A minibinder for the Fido domain of Escherichia coli Fic

An arginine projects from a target helix amid leucine, isoleucine and tryptophan side chains, offering a binder both a charged tip and a long nonpolar stem. It belongs to the Fido domain of Fic, a probable protein adenylyltransferase from Escherichia coli. Every structure and outcome here is computed, and none comes from measurement.

Target sequence: RGLPHLRTIHRQLYQDIFDWAGQLREVDIYQGDTPFCHFAYIEKEGNALMQDLEEEGYLVGLEKAKFVERLAHYYCEINVLHPFRVGSGLAQRIFFEQLAIHAGYQLSWQGIEKEAWNQANQSGAMGDLTALQMIFSKVVSE

Starting binder sequence: MLSLEEIKERAQRQLELFEFDINNIRFPGKSNGKTSEDFKKLFYEEKPKFKKALERRIDEMIQ

Co-folded model of the target and the binder:
Amino acid sequence: RGLPHLRTIHRQLYQDIFDWAGQLREVDIYQGDTPFCHFAYIEKEGNALMQDLEEEGYLVGLEKAKFVERLAHYYCEINVLHPFRVGSGLAQRIFFEQLAIHAGYQLSWQGIEKEAWNQANQSGAMGDLTALQMIFSKVVSE
Amino acid sequence: MLSLEEIKERAQRQLELFEFDINNIRFPGKSNGKTSEDFKKLFYEEKPKFKKALERRIDEMIQ
């Protein structure tokens, strides 16, 4: 269901808090000095990522090790996209939790330490998925 | 089927991860007349309402 589904998740989560819930941002955002995807490219890059995911069958049919590897890739790519002003992380976590269920897995965030999670995502954004893959290997189950 | 306590625990964990994000991700200047700090304040003012909505969404989204 692609980027429209991610927008729907965001709207459902935040419609009572933000009047722009579900809307792609039209400003750039930063974590420290690190920018996320430039706002003008969010829709194009987001649709391209979702097309790639669809062409990989929404990761259905992969053994766990490969599922974790590809999950980490797409999670990282969507995290760098960061398509909303606020709340992208929660919306994408729900998105990928649903993706995991559809692929025959469970994804639980209960065992994740905040600082380790943040560091793994920052490393992934810089091209090193090792930490993110290790976290997902522990929290994805059959 | 998730128990009520399992749903609350999942919602609380997601909320903790979200709070880390909202405290550390910023945009410069204003958006719709509000700064990043203004949006952070709004979240904390409405946090109980958001938590309940998340509990409901988790139950719906995982089922």
């Amino acid at each position: 269901r692609g980027l429209p589904h991610l927008r729907t998740i965001h709207r459902q989560l935040y419609q009572d808090i933000f009047d722009w819930a579900g809307q792609l941002r039209e400003v750039d955002i930063y974590q420290g000095d690190t920018p996320f995807c430039h706002f003008a490219y969010i829709e194009k890059e987001g649709n391209a990522l979702m097309q790639d995911l669809e062409e990989e069958g929404y990761l259905v049919g992969l053994e766990k090790a490969k599922f974790v590897e590809r999950l980490a890739h797409y999670y990282c790519e969507i995290n760098v996209l960061h398509p909303f002003r606020v709340g992208s992380g929660l919306a994408q976590r729900i998105f990928f939790e649903q993706l995991a269920i559809h692929a025959g897995y469970q994804l639980s965030w209960q065992g994740i330490e905040k600082e380790a999670w943040n560091q793994a995502n920052q490393s992934g954004a810089m091209g090193d998925l090792t930490a993110l893959q290790m976290i997902f290997s522990k929290v994805v189950s059959e | 089927m998730l128990s009520l306590e399992e749903i609350k625990e999942r919602a609380q964990r997601q909320l903790e991860l979200f709070e880390f994000d909202i405290n550390n991700i910023r945009f410069p200047g204003k958006s719709n007349g509000k700064t990043s700090e203004d949006f952070k304040k709004l979240f904390y003012e409405e946090k109980p309402k958001f938590k309940k909505a998340l509990e409901r969404r988790i139950d719906e989204m995982i089922q």

That arginine is the target's Arg93. The first helix of the 63-residue binder lies across it, a loop then runs past target Ile29 and Tyr30, and the second helix covers target Leu13, Ile17, Phe18 and Leu90. Each candidate adds binder substitutions to the incumbent, the best design so far, and is compared with it. Substitutions carry forward only when a candidate becomes the incumbent.

R13Q with I25M leaves predicted binding about the same. In the first helix, binder Arg13 hydrogen bonds to the backbone of target Trp109 and Ile112, whereas glutamine bonds to target Gln110. In the loop, methionine leaves the pocket formed by target Ile29, Gln31, Phe36 and His82 for target Val86. The new contacts may offset the losses.

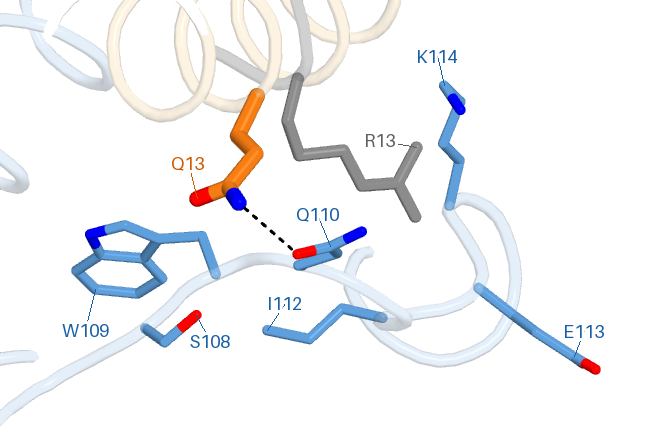
R13Q beside target Trp109, Gln110 and Ile112, with the old side chain gray, the new one orange and target residues blue. Only one of the repeated predictions is pictured each time, with dashes for its possible hydrogen bonds; the text goes by what most predictions agree on, which may be fewer bonds.

F18K with F20Q is predicted to weaken binding. In the first helix, binder Phe18 rests against target Tyr14, Val86 and Gly87, and binder Phe20 against target Asn118. The altered binder cannot be placed reliably. Burying a lysine charge could be costly, but neither substitution is tested alone.

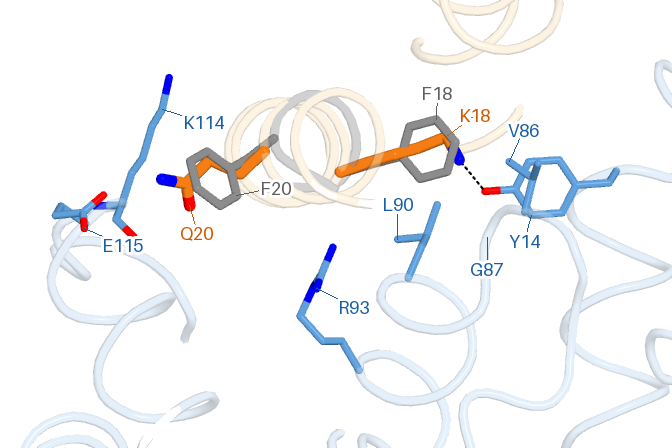
F18K and F20Q with target Tyr14, Val86, Leu90 and Lys114.

R10E with L42A is computed to be roughly neutral. Binder position 10 exchanges a salt bridge to target Glu97 for a like charge beside it, while alanine in the second helix gives up leucine's contact with target Ile17 and Phe18. The contacts do not explain why this is tolerated.

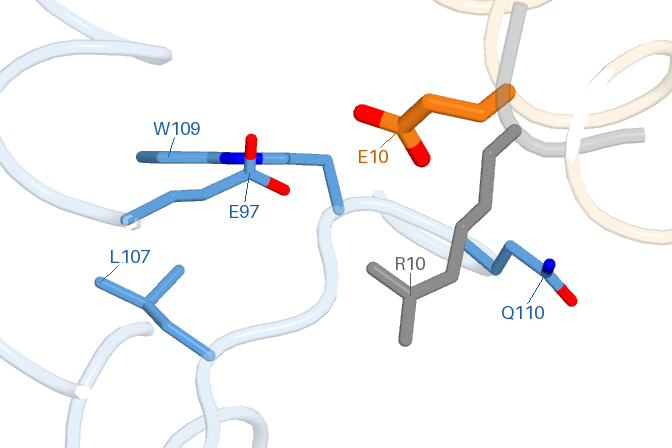
R10E near target Glu97, Leu107 and Trp109.

L54V with M61Q makes little difference to predicted binding. In the second helix, the smaller valine still reaches target Leu90. Glutamine replaces methionine's nonpolar contact at target Ile94 with hydrogen bonds to target Glu97 and Gln98, suggesting that this edge accepts either chemistry.

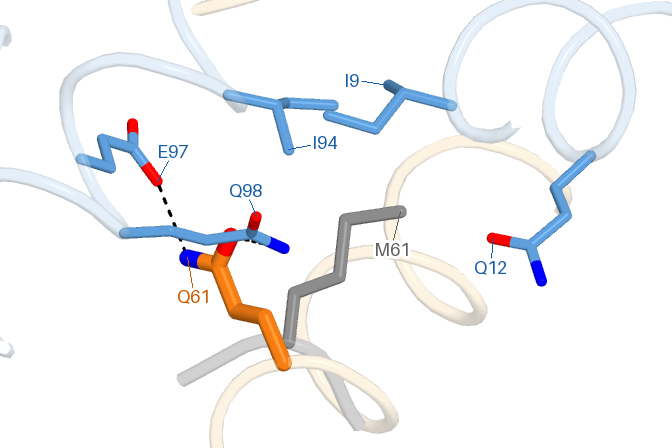
M61Q beside target Ile94, Glu97 and Gln98.

D21N with I25V is disfavored by the calculation. Asparagine removes the charge with which binder Asp21 pairs with target Arg93, and valine shortens the side chain in the loop's pocket. No dependable arrangement of the complex emerges, so the new contacts are unknown and either change could be responsible.

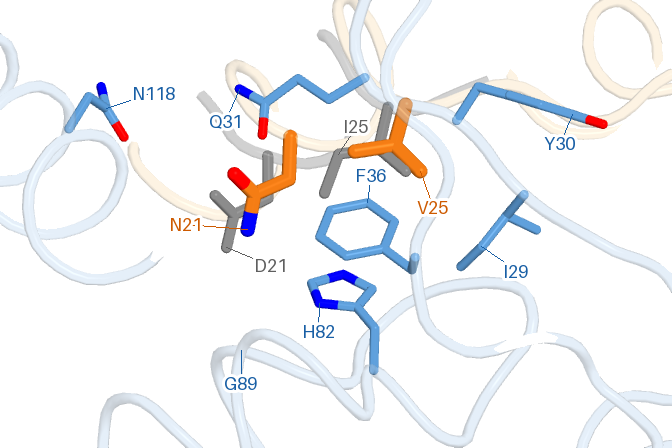
D21N and I25V with target Ile29, Phe36, His82 and Asn118.

I25Y with I62F has little computed effect. Tyrosine keeps the binder loop against target Gln31, Phe36 and His82, so the pocket seems able to accommodate a ring. Near the binder's C terminus, phenylalanine touches target Ile101 where isoleucine touches target Glu97.

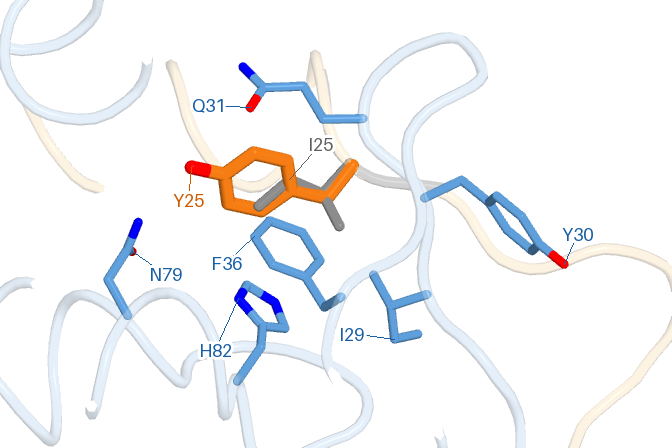
I25Y among target Gln31, Phe36 and His82.

N24Y with I25V comes out level in the calculation. At the end of the first helix, tyrosine only grazes target Tyr30, Gln31 and Gly32, as asparagine does. Valine retains target Ile29 and Phe36. Its tolerance here points toward D21N as the likelier cause of the earlier setback.

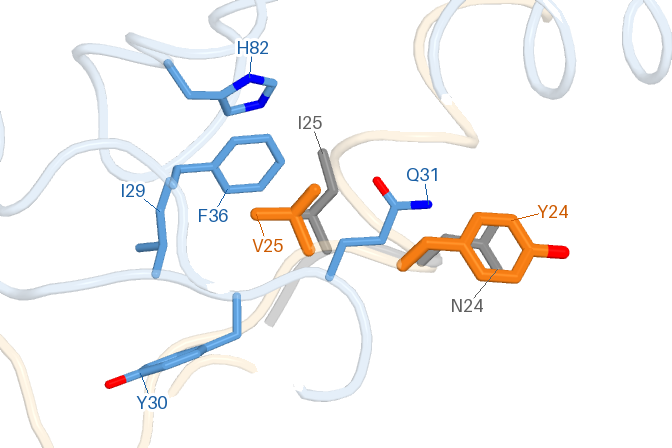
N24Y and I25V near target Ile29, Tyr30, Gln31 and Phe36.

F50L with R57L is predicted to strengthen binding, and this candidate becomes the incumbent. In the second helix, binder Leu50 keeps the ring's contacts with target Tyr14, Ile17 and Leu90 and adds target Leu13. Binder Leu57 loses arginine's hydrogen bond to the target Gln12 backbone but stays against that residue and Leu13. Binder Ala53 now meets target Leu13 too, so the pair may seat the helix better on this nonpolar patch.

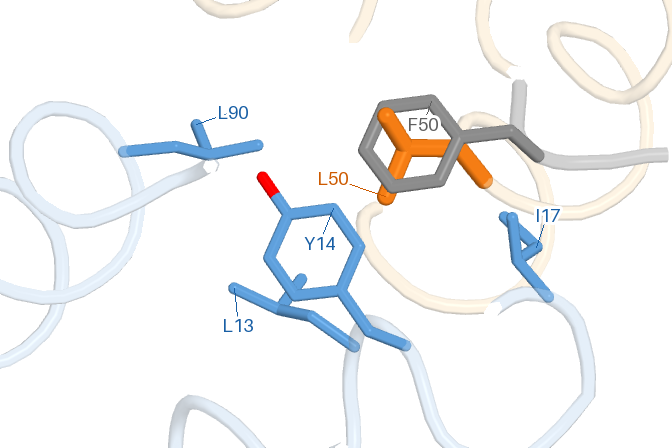
F50L among target Leu13, Tyr14, Ile17 and Leu90.

I25F with N32W leaves predicted binding essentially unchanged. In the binder loop, phenylalanine keeps target Ile29 but trades target Phe36 and His82 for Arg85. Tryptophan lies against target Trp20 and Arg85, which asparagine only brushes. Losses elsewhere, including binder Ile22's contact with target Val86, may cancel any gain.

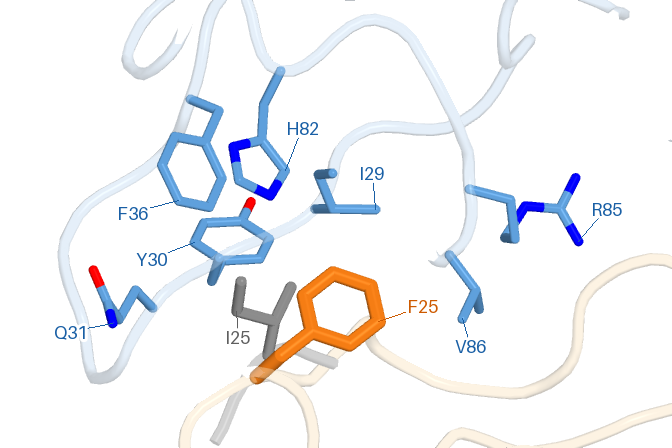
I25F near target Ile29, Phe36, His82 and Arg85.

F20Y with I25F is neither favored nor disfavored by the calculation. The added hydroxyl lets binder Tyr20 hydrogen bond to target Gln31 and Asn118, while binder Phe25 leaves the pocket for target Val86. Hydrogen bonds often gain little when they merely replace bonds to water, which may apply here.

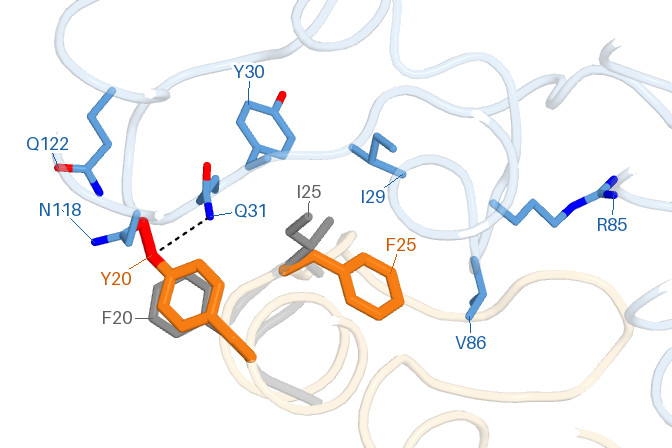
F20Y and I25F with target Gln31, Val86 and Asn118.

R13Y with F39I is computed to be about neutral. Tyrosine lies along the target loop from Trp109 to Ile112 and preserves arginine's hydrogen bond to the Ile112 backbone. In the second helix, isoleucine keeps target Phe18 and Val86 but loses Trp20. Both replacements apparently do enough of the original job.

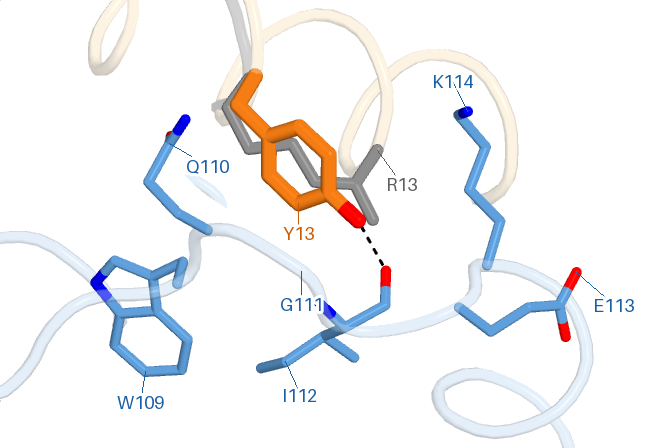
R13Y along target Trp109, Gln110, Gly111 and Ile112.

L57Y with M61N is predicted to boost binding slightly, and both substitutions carry forward. Binder Tyr57 retains target Gln12 and Leu13, reaches target Ile9 and Ile94, and hydrogen bonds to target Gln98. Binder Asn61 gives up methionine's packing against target Glu97, Gln98 and Ile101, making a backbone hydrogen bond to Gln98 instead. A ring with a polar tip plausibly suits this mixed surface, though the gain belongs to the pair.

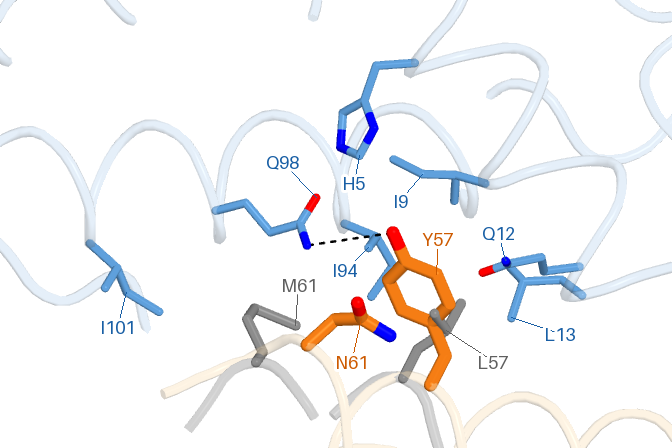
L57Y and M61N beside target Gln12, Leu13, Ile94 and Gln98.

L17D with N24Q is computed to be unfavorable. Binder Leu17 lies against target Arg93, Trp109 and Lys114; aspartate replaces that packing with a salt bridge to Lys114, and binder Arg13 also loses hold of target Trp109. Binder Gln24 makes fuller contact with target Gln31. A likely reading is that the new charge pair cannot repay the lost nonpolar cover.

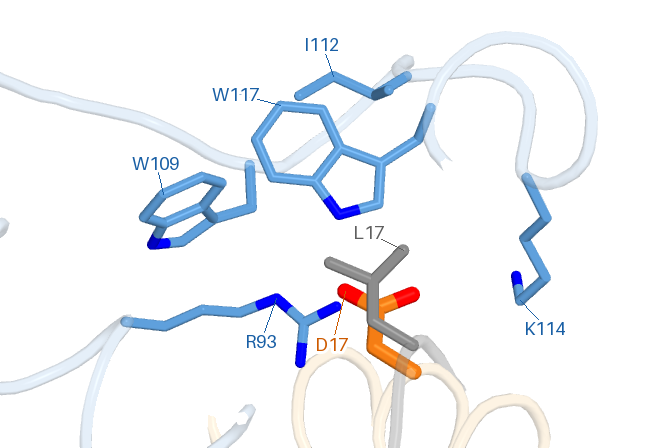
L17D among target Arg93, Trp109 and Lys114.

Q14M with K49V is predicted to diminish binding. Binder Gln14 both touches and hydrogen bonds to target Arg93. Methionine keeps target Leu90 and Trp109 and adds Ile94, but loses the arginine. Valine rests on target Ile17, which binder Lys49 only skims. The lost hydrogen bonding is a plausible cause, although removing the lysine may contribute.

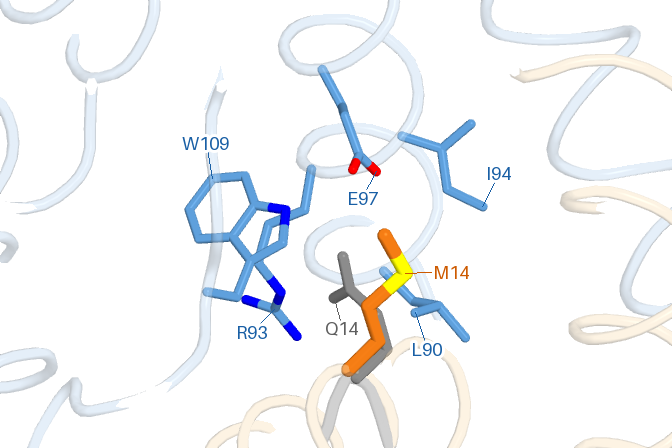
Q14M among target Leu90, Arg93, Ile94 and Trp109.

D21L with I25H is strongly disfavored by the calculation. Leucine cannot form aspartate's salt bridge to target Arg93, and histidine brings polarity to the loop position facing target Ile29 and Phe36. The binder's placement becomes uncertain, as it does with D21N and I25V. This suggests that binder Asp21 matters, although its bridge disappears in several tolerated candidates and cannot be the whole explanation.

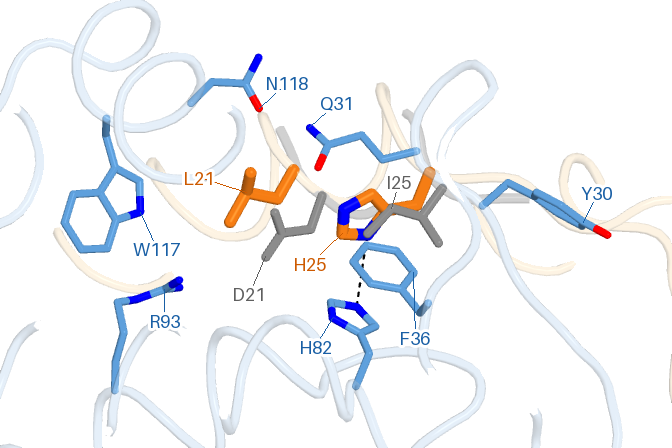
D21L and I25H with target Phe36, His82 and Arg93.

R13F with N61M produces no clear shift in predicted binding. Phenylalanine loses arginine's hydrogen bonds to the target backbone but covers target Trp109, Gln110 and Ile112. Methionine likewise exchanges a hydrogen bond for packing, against target Ile94, Glu97 and Gln98. Surface contact seems able to compensate.

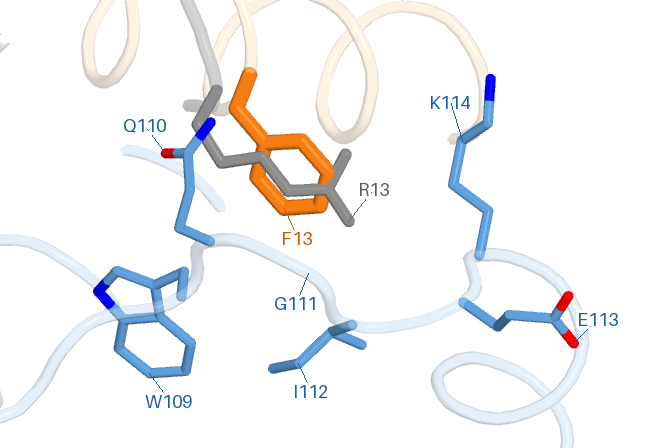
R13F beside target Trp109, Gln110 and Ile112.

L42A with K49E is predicted to weaken binding. Alanine loses most of leucine's contact with target Ile17 and Phe18, glutamate finds no lasting partner, and binder Leu50 slips off target Leu13 and Leu90. Since L42A is tolerated in an earlier background, suspicion falls on placing a negative charge near target Asp16, though the contacts show no direct repulsion.

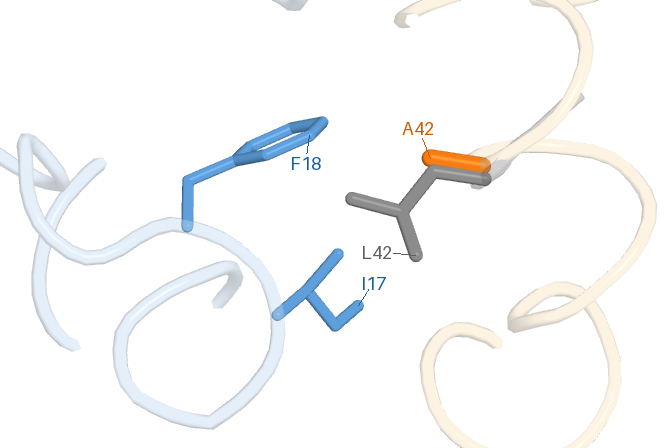
L42A next to target Ile17 and Phe18.

F18A with L42M is predicted to boost binding greatly, giving a new incumbent. Binder Ala18 touches target Leu90 in place of the ring's contacts with target Tyr14, Val86 and Gly87. Binder Met42 keeps target Phe18 but releases Ile17. These contacts do not explain so large a gain. Removing bulk may let the first helix settle, consistent with binder Gln14 now reaching target Ile94, but the methionine's share is unknown.

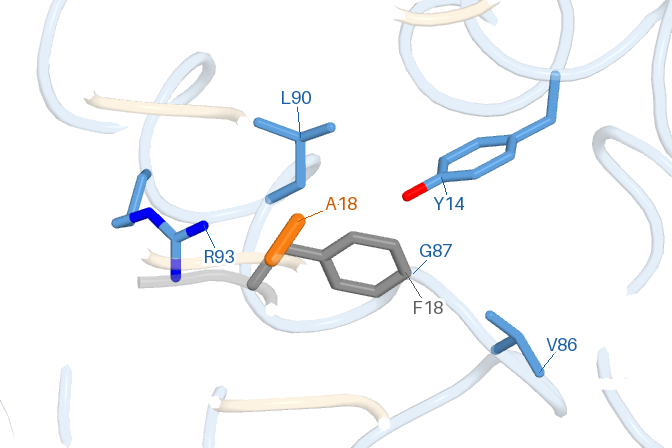
F18A among target Tyr14, Val86, Gly87 and Leu90.

Y57L with I62F leaves computed binding about where it is. Leucine keeps target Gln12 and Leu13 but loses Ile94 and the hydrogen bond to target Gln98, while binder position 62 shifts from target Gln98 to Ile101. The tyrosine therefore appears dispensable in this pairing.

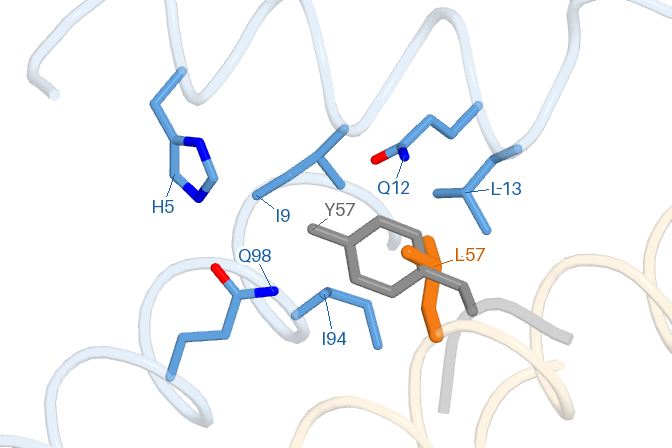
Y57L near target Gln12, Leu13, Ile94 and Gln98.

The best design overall carries F18A, L42M, F50L, R57Y and M61N. It is predicted to bind far better than the start, with a confidently modelled interface.

Its sequence is: MLSLEEIKERAQRQLELAEFDINNIRFPGKSNGKTSEDFKKMFYEEKPKLKKALERYIDENIQ

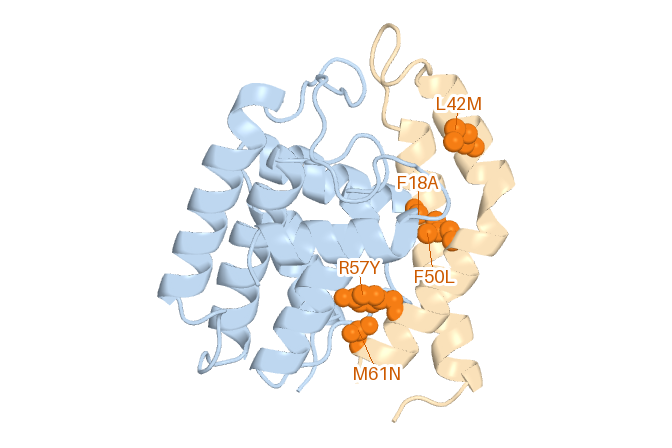
The final complex, with the target pale blue, the binder pale orange and side chains that differ from the start as orange spheres.

The predictions favor a binder that meets both parts of target Arg93, with hydrogen bonding from binder Gln14, a negative charge from Asp21 and nonpolar cover from Leu17. They favor a small alanine at binder position 18 together with methionine at 42. Along the second helix, they favor Leu50 paired with leucine or tyrosine at 57 over target Leu13, while nonpolar side chains at binder positions 39 and 54 cover target Phe18 and Leu90, respectively.

Binder positions 13, 25 and 61 accept varied side chains, and extra bulk in the loop brings no clear predicted benefit. Since the substitutions come in pairs, the cautions are inferences: avoid removing the charge at binder position 21 or the polar group at 14, introducing a charge at 17 or 18, or replacing Lys49 with an acidic residue near target Asp16.